The surface that the binder covered on this glutathione S-transferase from Pseudomonadota was formed by several helices and their neighbouring loops, and it mixed nonpolar side chains with charged groups, hydroxyls and exposed backbone. The binder, a 70-residue miniprotein, met it with two helices and the loop between them. All structures and outcomes reported here were predicted by a structural model and, though plausible, have not been verified by experiment.

The target sequence was: MTTLVIGNKALSSWSMRPWVMMRTLGLTFDERLIRLDEPETRASIKDESPSGLVPCLIEEDGTTVWDSLAILEYLNDTRGGVWPEDGALRVHARCASAEMHSGFSSLRGTWPMDLTTEGARLAVPFGVRRDLARIFTLWSEALSRSAGPFLYGEFCGADAMFAPVVTRIKTYGPVAMPKACEDYLETVWTCPAVTEWRAGAAKEIEAGWYPR

The starting design was: MSSALRMALMVKKNLERMQRFGYDWEGHFDAAYQAIRRDAAELAELVEAEYPDDPEAMRLVREIRAVLAR

In silico complex, binder last:
């Protein structure tokens, strides 16, 4: 049985990416959830993941994939269906995914994933506004080329990479965005895999993992 | 608590978490940490300008600045 080592569903944007992709592909896998922000968290992750990070995919034969984007490429190689069939769309999807994987430090730091909360914000700092503007440009380019409903048509690896951005906007927004991006955001927020992830985060809250 | 104060509290909490745990999230910690520090400073200024007579808002501004001074 394939195992996916993940962090808390309310908090771990990196874990969400392969998880929602695997659920969308209909894959059966075991979750190994390690609670974040505990004294033992680093040691527990290091016991499971060579990088000391989550997510990490582990096959029965011991094959181990320890980077969120590498997991998506591995799944495409071994299961198929992660990237668009059309070559031009696939190039754009990979570039956008790489940019999301490596960039947007203000969005990542200032608006961390947090499904324990929905709220209005006081103001959007310049760095977050700049990061979101670039993301909406990428989304608009993808949607104009594919006609939707996901970035490149059917749900693909790029949508998995950006799913945590959708949750950040739901937690800290609303924010102004092009209409097509607004429709895309709602499509991701309500899609089956993301709905299931959100239900998992709700169970963590109900279990008292996030005391007030 | 107003939604504005709640947003500022969320940013303060996130900054304190990063200072306390300092995890390397696929190698992006340092860039994200510097970015949240800049954004938290900006937010404190905006809250101060918009709510100068709100004692809870000003307490939060002072708390954010104390965390940034660490």

The first step, E26D, shortened an acidic side chain in the binder's loop. The glutamate had touched target W14 and L53 and hydrogen-bonded to S68 and H101, close to the like charge of D67. Adding E26D was predicted to tighten binding, and it was kept. The pose shifted: the aspartate bonded to target S13 and the backbone of W14, while binder S3 and R6 gained bonds to the backbone of the target loop spanning A120 to A123. The benefit may have come from this new seating, away from target D67, more than from side-chain length itself.

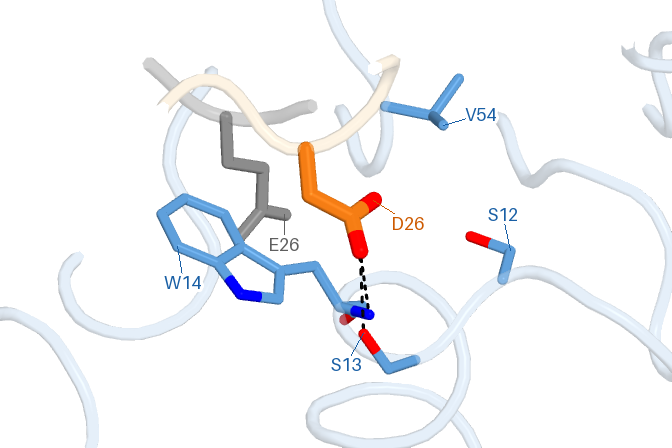
E26D near target S12, S13, W14 and V54, with the old binder laid onto the new pose, the old side chain gray, the new one orange and target residues blue. The close-ups each come from a single predicted structure, whose polar contacts are dashed; the text counts only contacts that most of the models share.

Next came I36V in the second helix, where isoleucine had rested against target G109 and T110. The computed verdict was an improved binder, and the substitution was carried forward. Valine retained only the G109 contact, while binder N14 gained a hydrogen bond to that glycine's backbone and binder D39 gained one to target S106. A smaller side chain probably let these polar neighbours settle closer.

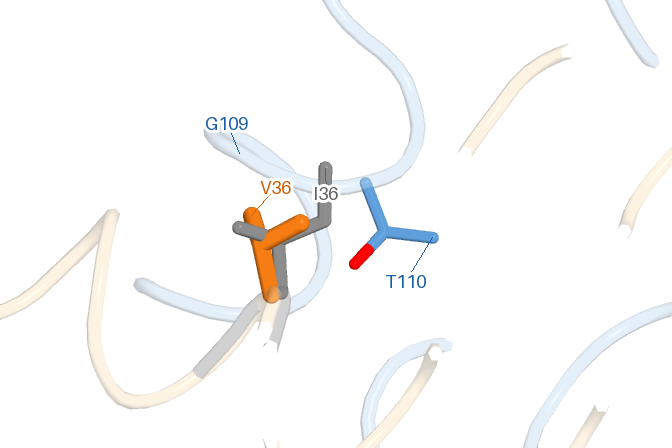
I36V beside target G109 and T110.

D39P replaced a second-helix aspartate that had hydrogen-bonded to target S106 and T110 and touched P125. It was predicted to be highly unfavorable for binding and was discarded. The model could not place this variant reliably, so no new contacts could be read. Proline lacks both the carboxylate and the backbone amide hydrogen, and may have disturbed the helix as well as removing the bonds.

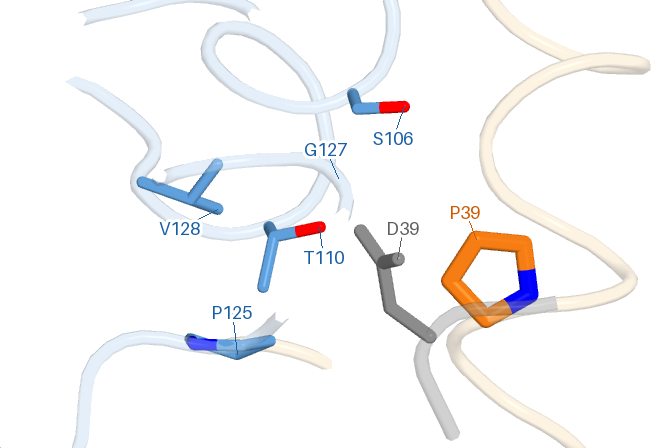
D39P with target S106, T110 and P125.

At the end of the first helix, F21W exchanged a phenylalanine that had lain against target D37. Versus the best design so far, the variant was expected to bind better, and it took that design's place. Tryptophan extended across target D37, E38 and P39, suggesting that its broader ring covered more of this loop.

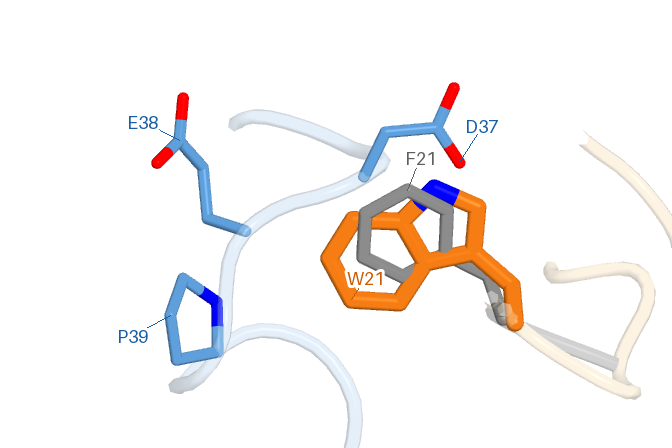
F21W beside target D37, E38 and P39.

A32I enlarged a second-helix alanine that had only grazed target S105 and G109. In the model it appeared inconsequential for binding, and alanine was retained. Isoleucine packed against target S105, and binder N14 and H28 gained contacts, but binder Y23 and D26 lost some. These changes may have cancelled out.

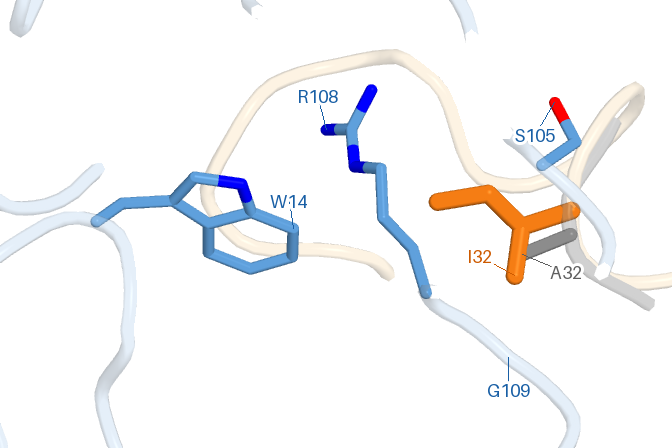
A32I among target W14, S105, R108 and G109.

W25K altered the binder's loop, where tryptophan by then lay among target L36, D37, T41, R42 and I45, with a hydrogen bond to D37 and a backbone bond to V54. Predicted affinity fell far below that of the best design so far, and the variant was dropped. Lysine instead touched target L11 and bonded to the backbone of M113. A slender, charged chain probably could not fill the site that the broad indole had occupied.

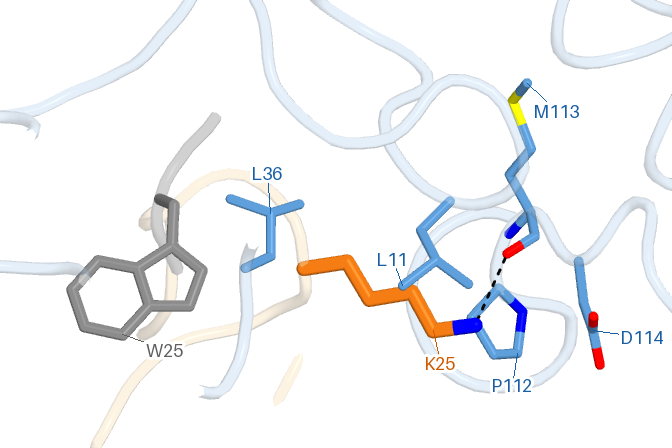
W25K with target L11, L36 and M113, the old binder laid onto the new pose.

V36M returned to the binder valine that touched target G109. Adding it was expected to weaken binding, so valine stayed. Methionine reached both G109 and T110, but binder S3 and R6 lost contacts with target A123 and L122, respectively. As with isoleucine, extra bulk here seemed to cost interactions elsewhere.

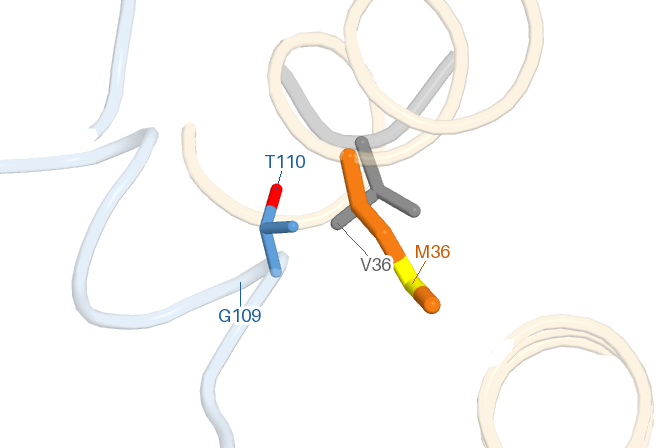
V36M beside target G109 and T110.

In the first helix, M10Y replaced a methionine that had leaned on target L122. The model's verdict was an impaired binder, and the substitution was set aside. Tyrosine kept that contact, reached target Y172 and hydrogen-bonded to D114. These added contacts did not explain the decline.

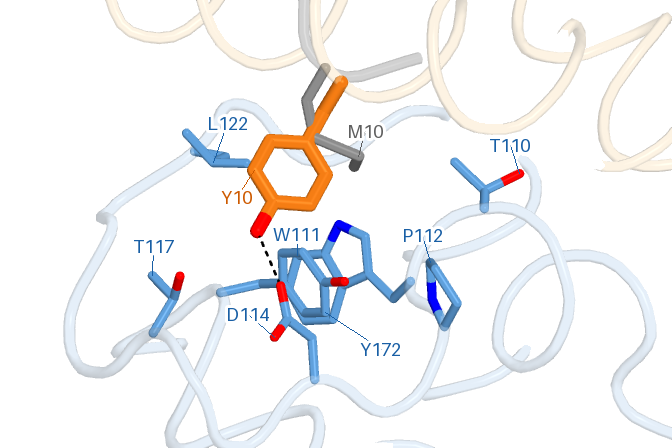
M10Y among target D114, L122 and Y172.

A4E placed a charge near the binder's amino terminus, where alanine had just brushed target A123. It was computed to be neutral for binding and was not adopted. Glutamate made fuller contact with A123, but a target methyl group offers a carboxylate no partner, which may be why nothing was gained.

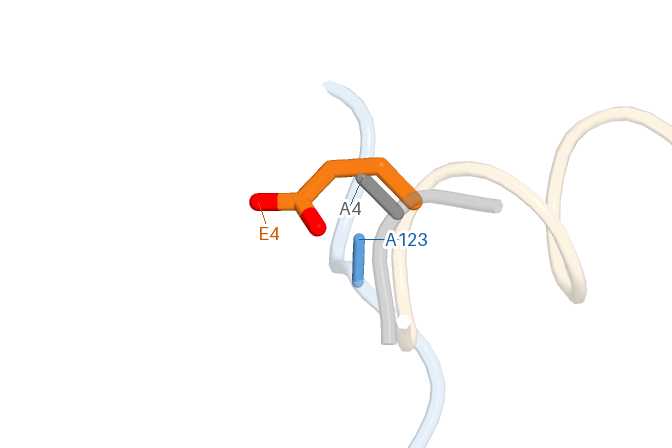
A4E beside target A123.

A35N changed a second-helix alanine seated against target S105 and S106. Compared with the best design so far, the variant was predicted to bind far worse, and alanine remained. Asparagine touched both serines and added a hydrogen bond to S106, yet binder W25 and D26 lost contacts with target D37 and S12, respectively. A larger residue at this close approach probably disturbed the seating of the binder's loop.

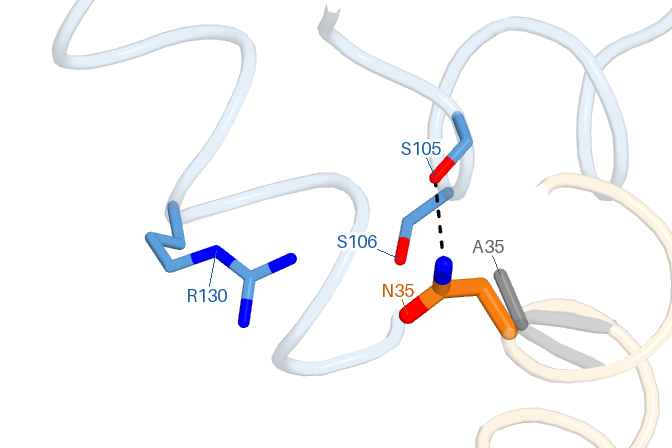
A35N near target S105, S106 and R130.

R6I exchanged a first-helix arginine that had hydrogen-bonded to the backbone of target A120 and R121 and lain along L122. It appeared strongly detrimental to modelled binding and was rejected. Isoleucine preserved the L122 contact without the bonds, and binder M7 lost its packing against target A123 and P125. Arginine's hydrogen-bond donors therefore seemed to hold this end of the helix against the target loop.

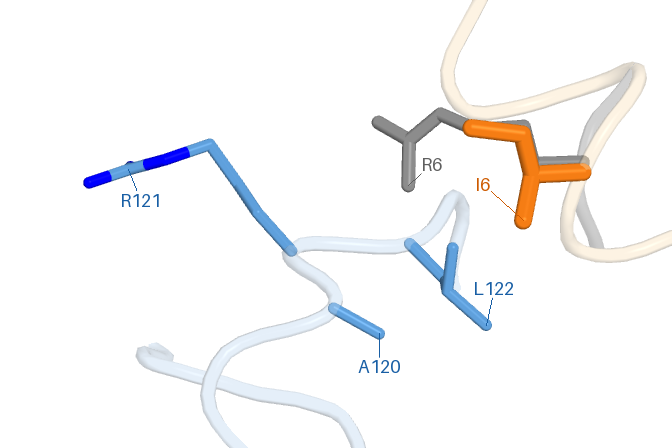
R6I beside target A120, R121 and L122.

D39N put an amide in place of the binder carboxylate that bonded to target S106 and T110. The variant's computed affinity was greatly decreased, leaving the best design so far unchanged. Asparagine still bonded to T110 and touched P125, but the S106 bond was gone, along with some contacts of the binder's loop. Since the two side chains are nearly the same size, the result suggested a need for the charged acceptor.

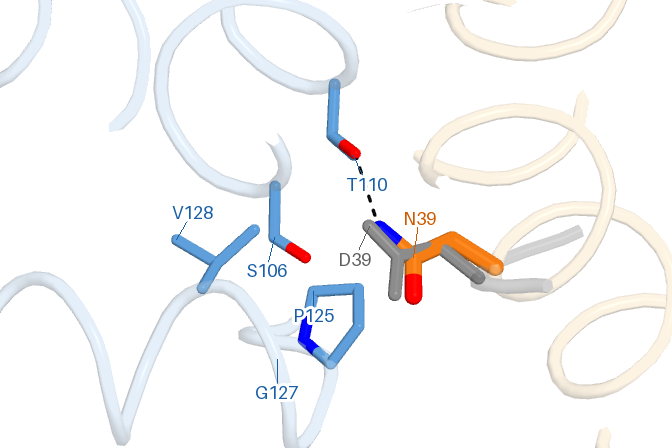
D39N with target S106, T110 and P125.

A4L revisited the binder alanine at the fringe of target A123. Adding it was predicted to make binding tighter, and it was carried forward. Leucine packed against A123 with no other change in contacts. Glutamate had reached the same residue without benefit, so the gain probably came from pairing nonpolar surfaces.

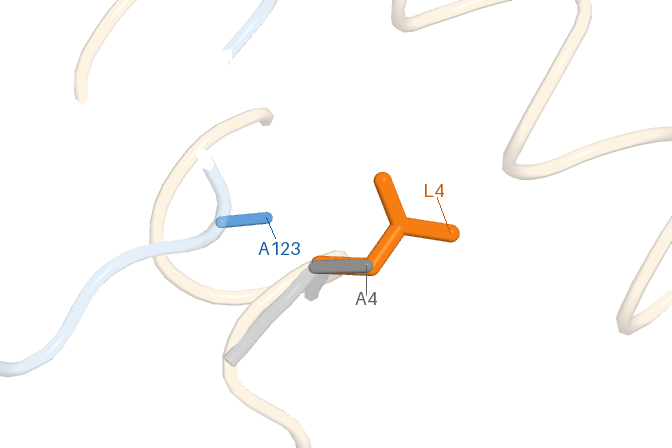
A4L beside target A123.

D26E restored the starting residue in the binder's loop, where aspartate was bonded to target S12 and the backbone of S13 and W14, and touched V54. The predicted verdict was an equivalent binder, and aspartate was kept. Glutamate bonded to both serines and the same backbone stretch without returning to target D67. Either acid apparently suited this site, consistent with the first step's gain having come from the change of pose.

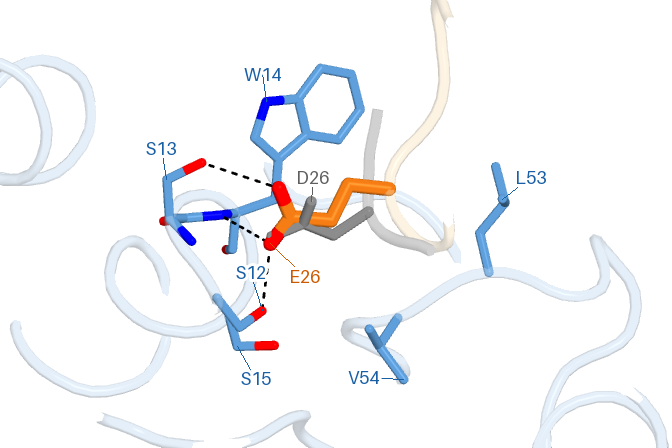
D26E among target S12, S13, W14 and V54.

D39Q introduced a longer, neutral side chain where the binder's aspartate engaged target S106, T110 and P125. It was computed to be very unfavorable for binding and was not retained. Glutamine merely touched T110, and binder E42 lost its bond to the backbone of target F126. Like the other replacements here, it pointed to the value of a short carboxylate bridging the target's hydroxyls.

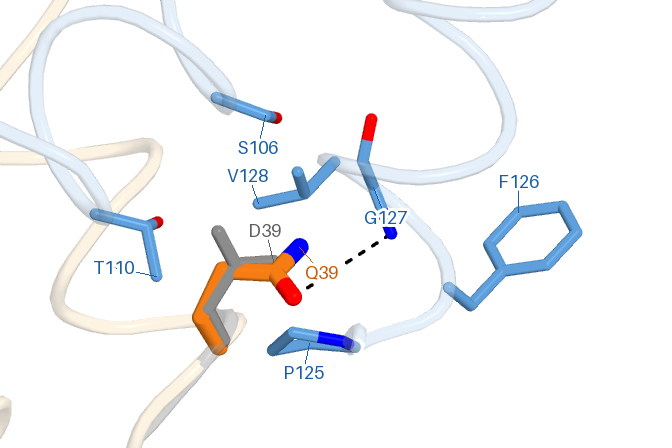
D39Q with target S106, T110, P125 and F126.

A31S added a hydroxyl to a second-helix alanine that had scarcely reached target S105. Versus the best design so far, the variant was expected to bind about equally well, and it was left out. Serine only skimmed target S105 and R108, and was probably too peripheral to matter.

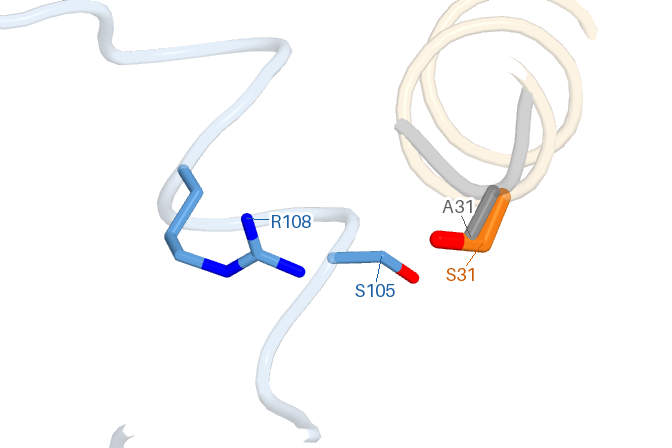
A31S near target S105 and R108.

The highest-ranked design of the series combined A4L, F21W, E26D and I36V. It was predicted to bind far better than the starting design, and its interface was modelled with confidence.

Its sequence was: MSSLLRMALMVKKNLERMQRWGYDWDGHFDAAYQAVRRDAAELAELVEAEYPDDPEAMRLVREIRAVLAR

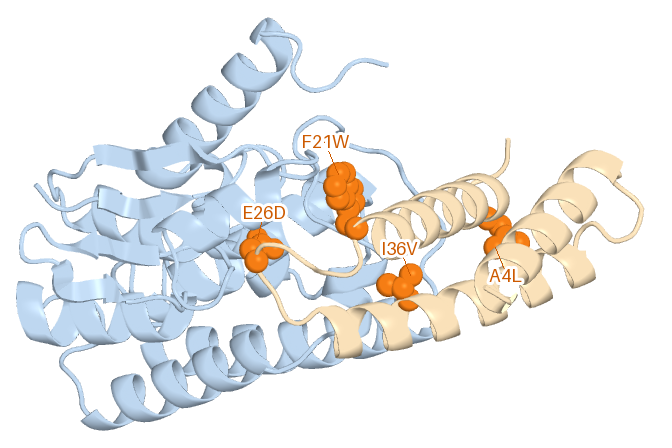
The whole final complex, with the target pale blue, the binder pale orange and the side chains that differ from the start shown as orange spheres.

Taken together, the predictions favored a binder anchored through both helices and the loop. In the first helix, they favored arginine at position 6 to bond to the backbone of target A120 and R121, a nonpolar leucine at 4 against target A123, and a broad tryptophan at 21 over target D37 to P39. In the loop, they favored tryptophan at 25 in the site lined by target L36, R42 and I45, and an acid of either length at 26 facing target S12 to W14. In the second helix, they favored aspartate at 39 between target S106 and T110, with small residues, alanine at 35 and valine at 36, where the binder passed closely over the target.

The predictions disfavored added bulk at binder positions 35 and 36, tyrosine in place of methionine at 10, isoleucine at 6, lysine at 25, and proline or either amide at 39. Positions 31 and 32 were indifferent to the single substitution tried at each. A new hydrogen bond did not by itself signal improvement, as M10Y and A35N showed, so each local gain was best judged alongside its effect on the rest of the modelled interface.